# Reading a nanobody interface on ribosomal protein uL29

The surface this binder covers is mostly helix: a patch of phenylalanines, with acidic and basic side chains around it and a short loop at one edge. It belongs to large ribosomal subunit protein uL29 from Desulforudis audaxviator, and the binder is a 126-residue nanobody. Every structure and outcome here is a model's prediction, plausible but never checked by experiment.

Target sequence: MKVKELREMTDVELRKKLADTKDELFRLRFQSATGQLDNPMKIQEVRRRIARVKTVLRERELGIKHA

Starting nanobody: QVQLVESGGGSVQAGGSLRLSCAASGNISSIYAMGWFRQAPGKEREGVAALRIGRGRTYYADSVKGRFTVSLDNAKNTVYLQMNSLKPEDTALYYCAALDPANAESDSGDGGFPYWGQGTQVTVSA

Backbone model:
């Protein structure tokens, strides 16, 4: 999901996205701990999504607007 | 800051059941997830089951799916592992572990759980 699409979400939707994506990261890390993770690059992909959502939430806290 | 005390281990014949308990104390309001791990002699420690606190999601190793159930009693701050249809291969030292939010999101995190109990032995005889 691109940053532009995240910027169209409400604060409630973004916080839900953040929580859901954190749960996905936990799932992948636990799959790794059980020896069942097929693609370790998925962990990095999910971390990147978390960073994007956090960036948009931080922009709103700072009052940054986009035209 | 988080103390974990396991109990409920013991010896049982194959096909039997045991219920492990892990009581959490200390700064427990910040726990993100709790999990069960096991280590058999000469083997690496492996994840068995985990529960995401506050979201109700559970996760299992394929080798225990359908036989083990992890659950939470919020009133007692205790996580359980119900182990049914036990096999000799389940023999191991079982550890409870807890993960705080900072370690769940850290870029420098090694993915490990920072808080561990001392372990409880489960022995399954043929």
């Amino acid at each position: 999901m691109k940053v532009k699409e995240l910027r169209e979400m409400t604060d409630v939707e973004l916080r839900k996205k953040l929580a859901d994506t954190k749960d996905e990261l936990f799932r992948l890390r636990f799959q790794s701990a059980t020896g069942q993770l097929d693609n370790p690059m998925k962990i990095q992909e999910v971390r990147r999504r978390i960073a994007r959502v956090k960036t948009v939430l931080r922009e709103r806290e700072l009052g940054i607007k986009h035209a | 800051q988080v103390q974990l005390v396991e109990s409920g281990g013991g010896s049982v014949q194959a096909g039997g059941s045991l219920r492990l308990s892990c009581a959490a104390s200390g700064n427990i309001s910040s726990i993100y997830a709790m999990g069960w791990f096991r280590q058999a002699p000469g083997k690496e420690r492996e994840g068995v089951a985990a529960l995401r606190i506050g979201r109700g999601r559970t996760y299992y190793a394929d080798s225990v799916k359908g036989r083990f159930t992890v659950s939470l009693d919020n009133a007692k701050n205790t996580v359980y592992l119900q182990m049914n249809s036990l096999k000799p291969e389940d023999t191991a030292l079982y550890y409870c572990a807890a993960l705080d939010p900072a370690n769940a999101e850290s870029d420098s995190g090694d993915g490990g759980f920072p808080y561990w109990g001392q372990g409880t032995q489960v022995t399954v005889s043929a």

Numbering runs sequentially along each chain, not by an antibody scheme. Substitutions are always in the binder, and each candidate is built on and compared with the running best, initially the starting nanobody.

## A33P

The binder's A33, in CDR1, rests against target F26. Can proline take its place?

Result: The calculation disfavors it, and no reliable pose emerges. Proline removes a backbone NH and restricts the chain, which may distort this part of the binding face.

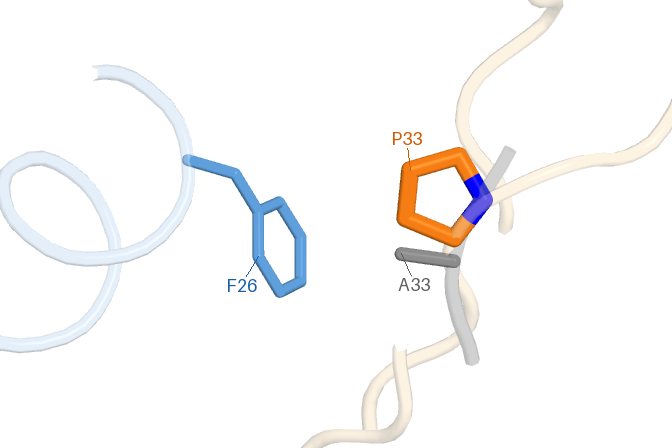
A33P near target F26, with the old side chain in gray, the new one in orange and target residues in blue. Throughout, dashed lines are the polar contacts of just the one model drawn; the description keeps to bonds found in a majority of the models.

## S106D

S106 in CDR3 only grazes target R47. What does a negative charge do here?

Result: The calculation is indifferent. Aspartate also just brushes R47, apparently too poorly placed to form a salt bridge.

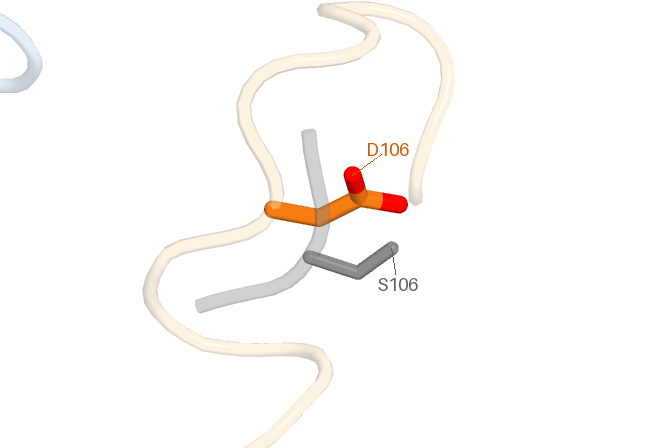
S106D, with no target residue near enough to be drawn.

## Y32M

Y32 in CDR1 hydrogen bonds to the backbone of target K22 and leans on F26. How does a flexible methionine compare?

Result: It is neither favored nor disfavored. M32 holds no steady contact, but binder R52 now packs against target F26, perhaps offsetting the loss.

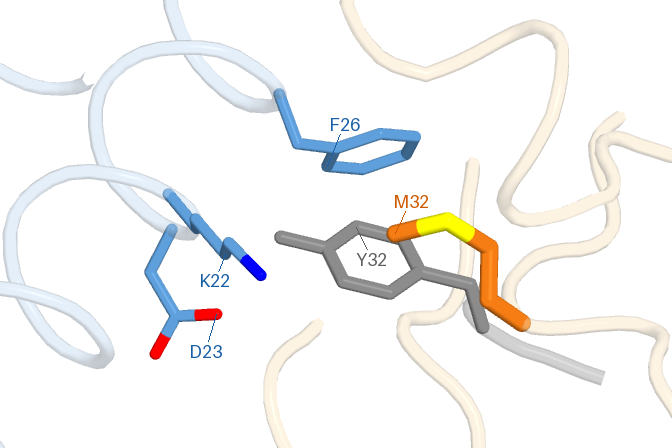
Y32M beside target K22, D23 and F26.

## G112D

G112 in CDR3 has only a glancing contact with target R29. Does aspartate change the picture?

Result: The outcome is about the same. D112 stays at the fringe of R29, so its charge seems to find no partner.

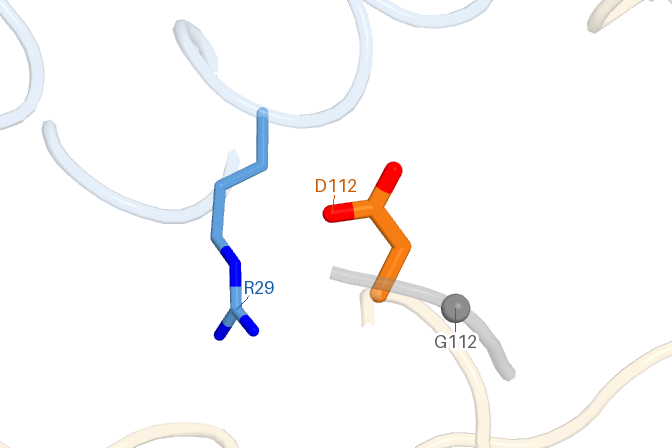
G112D near target R29.

## A50T + Y59D

In CDR2, A50 touches target F26 and F30, while Y59 lies against F26, R27 and F30. What happens with two more polar side chains?

Result: The pair is disfavored by the calculation, which cannot place the binder with confidence. Trading an aromatic ring for a charge beside the phenylalanines is a plausible cause, but the branched threonine could also crowd them.

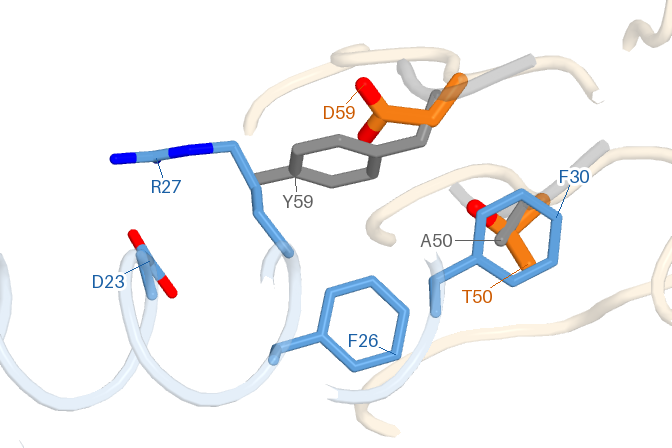
A50T + Y59D with target D23, F26, R27 and F30.

## A33Q

Binder A33 offers target F26 just a methyl group. How does the longer glutamine fare?

Result: The calculation strongly disfavors it and yields no dependable pose. Taken with proline, this suggests a snug site suited to alanine's size and backbone.

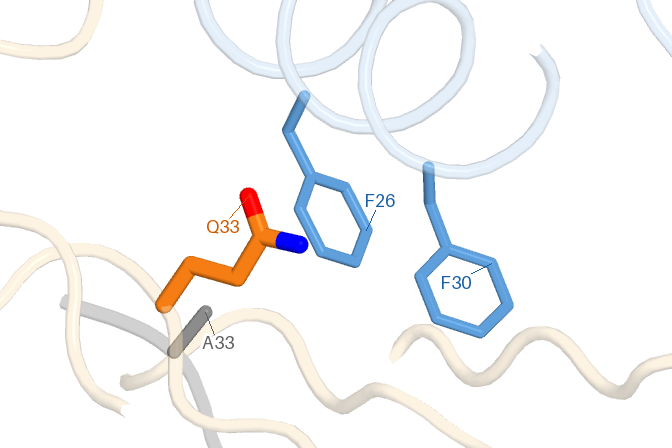
A33Q near target F26 and F30.

## G111E + G112D

Both CDR3 glycines sit at the margin of target R29. What if both become acidic?

Result: The calculation has no real preference. E111 packs against target I43 and forms a salt bridge with R47, and D112 gains a backbone hydrogen bond with R29. The cost of pulling charges out of water may cancel these gains.

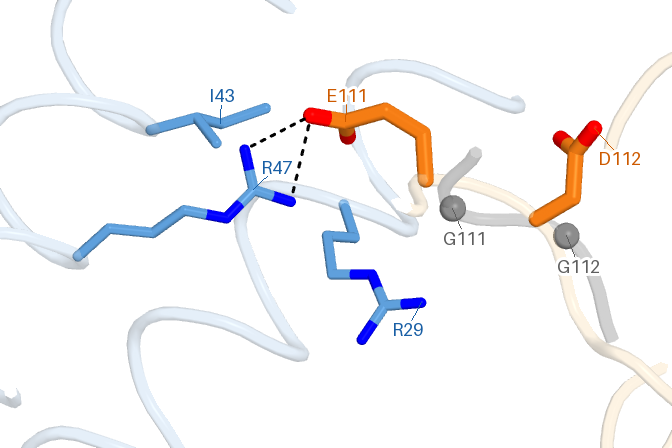
G111E + G112D with target R29, I43 and R47.

## G111A

G111 scarcely reaches target R29. What difference does one methyl group make?

Result: This candidate is favored by the calculation and becomes the running best. A111 packs against target R29 and F30, and both it and binder S108 gain backbone hydrogen bonds with R29, although binder R57 loses its salt bridge to target D23. Alanine probably fills a small gap while steadying the loop.

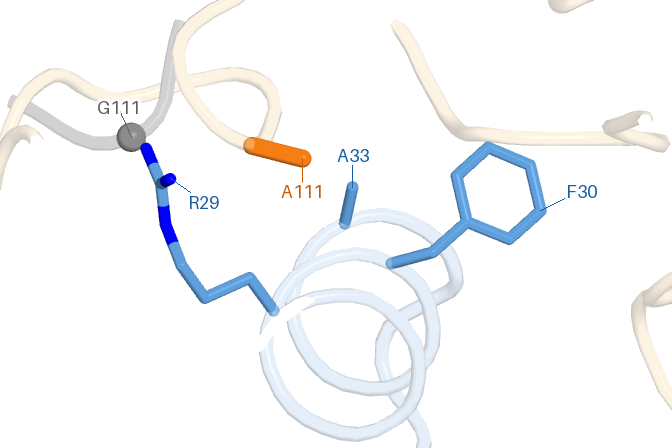
G111A with target R29, F30 and A33.

## A33G + F113L

Binder A33 in CDR1 and F113 in CDR3 both press on target F26. What follows from shrinking both?

Result: The combination is heavily disfavored, with no trustworthy pose. Both substitutions likely take packing away from F26, though their shares of the damage cannot be separated.

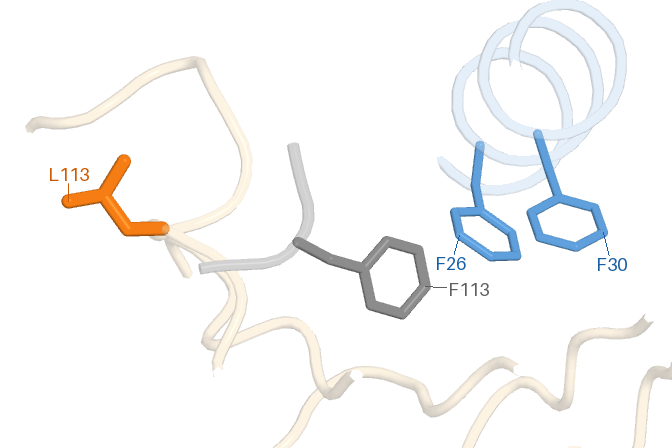
F113L near target F26 and F30, with the variant laid onto the earlier design's pose.

## S106K

In the running best, S106 makes backbone hydrogen bonds with target R29 and R47. How does lysine behave between these arginines?

Result: Little changes in the calculation's verdict. K106 keeps the bond to R29, while its bond to R47 and the one from binder A111 to R29 disappear. The new charge may simply point into solvent.

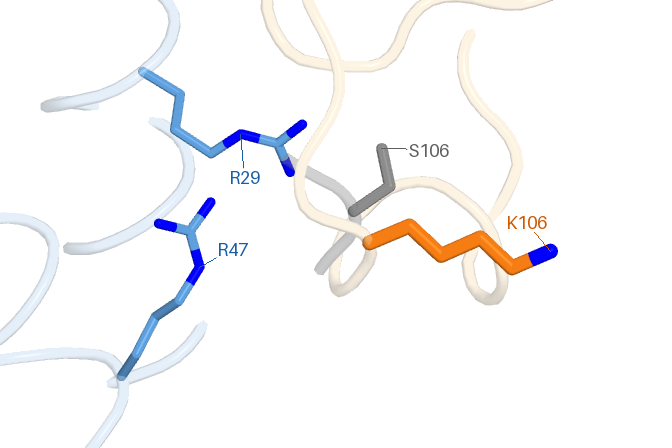
S106K with target R29 and R47.

## S106A + A111S

S106 bonds through backbone to target R29 and R47, and A111 bonds to R29 and packs against R29 and F30. What if serine and alanine trade places?

Result: The calculation disfavors the swap. A106 keeps only the R47 bond, and S111 hardly meets R29. Binder E105 loses contacts with target L25 and R47, and S108 loses its R29 bond, though binder R55 gains packing on target D23. The CDR3 loop appears to loosen.

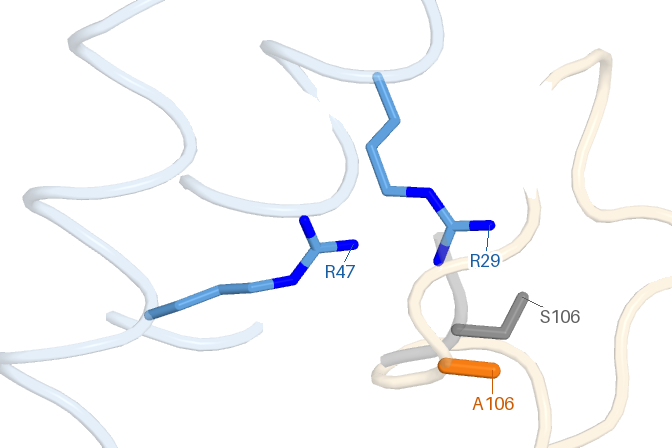
S106A, one of the two substitutions, with target R29 and R47.

## A111F

A111 nestles against target R29 and F30, with a backbone bond to R29. How does a large aromatic ring compare?

Result: The two come out about even. F111 packs against target A33 instead, binder S108 loses its R29 bond, and binder R55 gains packing on target D23. One set of contacts seems to substitute for another.

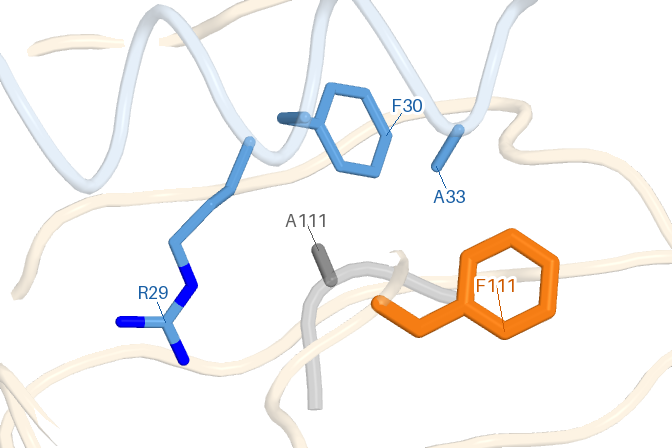
A111F with target R29, F30 and A33.

## D107V

D107 in CDR3 forms a salt bridge with target R47. What does a nonpolar side chain do there?

Result: Valine is disfavored by the calculation. It only skims R47, and backbone bonds from binder E105 to R47 and binder A111 to R29 vanish. The salt bridge probably helps hold the surrounding loop in place.

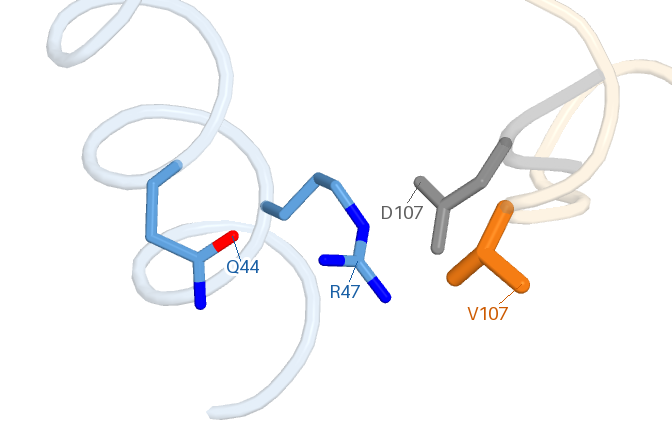
D107V with target Q44 and R47.

## R52N

R52 in CDR2 lies against target D23 and pairs with its charge. Can a neutral asparagine do the job?

Result: The calculation comes down against it. N52 hydrogen bonds to D23 and binder R55 packs there, but the salt bridge is gone, as is the bond from binder Y32 to target K22. A neutral partner is likely a weaker match for the aspartate.

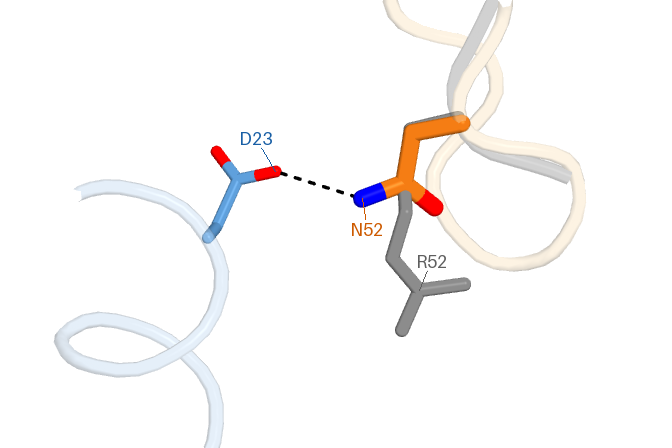
R52N beside target D23.

## Y32F + A104V

In the running best, Y32 hydrogen bonds to target D23 and the K22 backbone and packs against F26. A104 in CDR3 makes a backbone bond with target R29. What happens when both become more hydrophobic?

Result: The calculation favors the pair, which joins G111A in the running best. F32 keeps the F26 packing and V104 packs against K22, while the hydrogen bonds at both positions are lost, along with that of binder A111 to R29. Nonpolar contact with F26 and the lysine's carbon chain may outweigh those bonds, but neither substitution is tested alone.

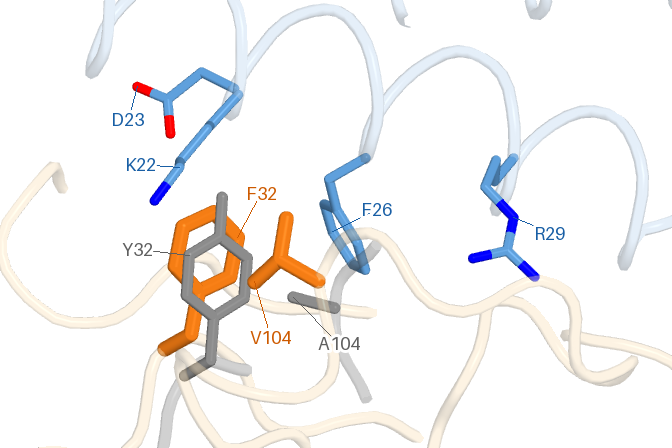
Y32F + A104V with target K22, D23, F26 and R29.

## A111P

A111 still packs against target R29 and F30. How does the loop respond to a rigid proline?

Result: Proline is disfavored. It makes only faint contact with target R29 and A33, and binder S108 loses its backbone bond with R29 as N103 gains one. The ring probably forces a loop shape that gives up the F30 packing.

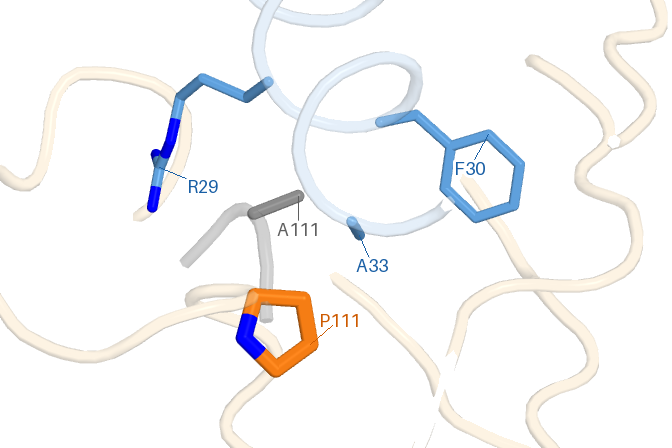
A111P with target R29, F30 and A33.

## R52E + E105I

R52 pairs with target D23. E105 in CDR3 forms salt bridges with target K22 and K54, packs against L25 and I50, and bonds through backbone to R47. What comes of reversing one charge and removing the other?

Result: This candidate is strongly disfavored by the calculation. E52 touches F26 but puts a negative charge next to D23. I105 retains the I50 and R47 contacts and neither salt bridge, and binder A111 slips off target F30. Repulsion and lost charge pairing probably both contribute.

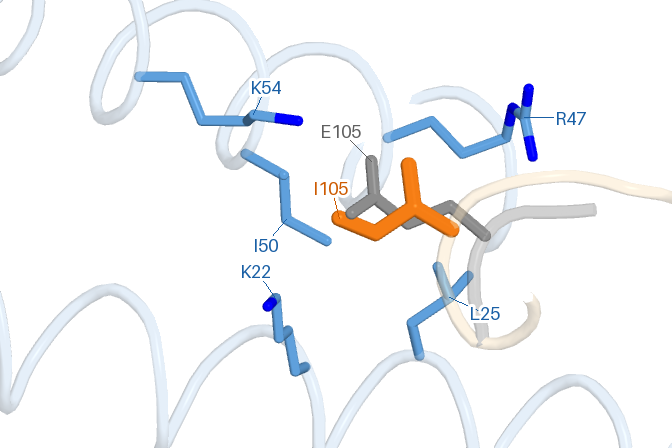
E105I, one of the two substitutions, with target K22, L25, R47, I50 and K54.

## S106A

S106 holds backbone bonds with target R29 and R47. Does its hydroxyl matter?

Result: The calculation sees no meaningful difference, and the running best stands. A106 keeps both bonds, which evidently do not need the hydroxyl. That points to A111S as the likelier problem in the earlier swap, although the background has since changed.

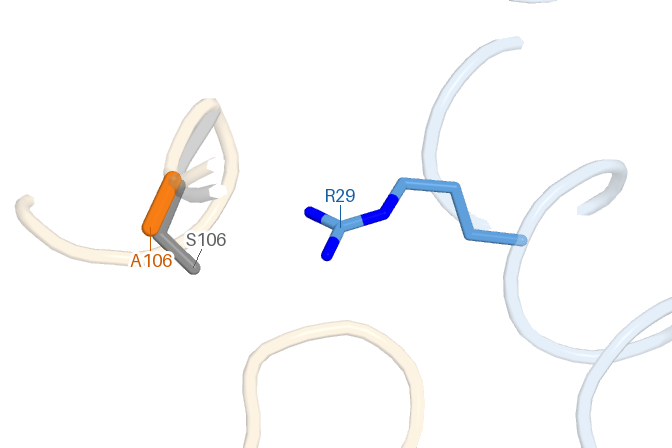
S106A near target R29.

## The resulting design

The best design overall carries Y32F + A104V + G111A. The calculation favors it over the start by a wide margin, though its predicted interface is only moderately confident.

Final sequence: QVQLVESGGGSVQAGGSLRLSCAASGNISSIFAMGWFRQAPGKEREGVAALRIGRGRTYYADSVKGRFTVSLDNAKNTVYLQMNSLKPEDTALYYCAALDPANVESDSGDAGFPYWGQGTQVTVSA

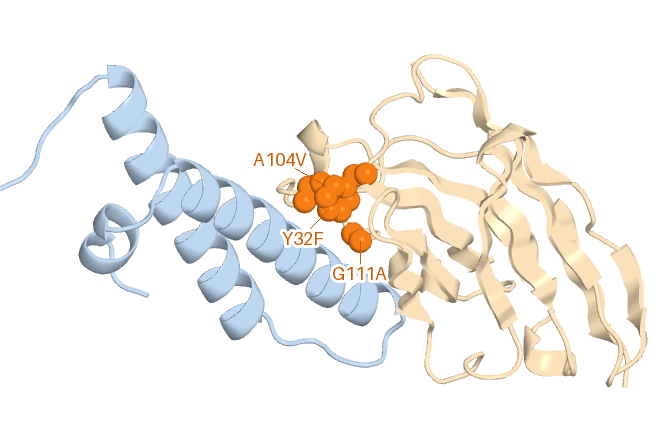
The whole complex, with the target in pale blue, the binder in pale orange and the side chains that differ from the start as orange spheres.

## What this target wants from a binder

The predictions favor a close nonpolar fit around target F26 and F30. Binder F32, Y59, L99, F113 and framework F37 supply large side chains, with small alanines at 33 and 50. Binder position 33 looks especially particular, accepting neither proline nor glutamine. Candidates that pair Y59D with A50T, or F113L with A33G, also fare poorly.

Around that core, the predictions favor complementary charges: binder R52 against target D23, and binder D107 against target R47. The model also pairs binder R55 with target D20 and D23, and binder E105 with target K22 and K54. Avoid neutralizing 52 or 107, and be wary of placing an acid beside target D23.

In CDR3, alanine at 111 is preferred to glycine or proline, phenylalanine does about as well, and serine is suspect. Valine at 104 is favored together with phenylalanine at 32. Position 106 tolerates varied side chains, and added acids at 106 or 112 bring no predicted gain, even with target arginines nearby.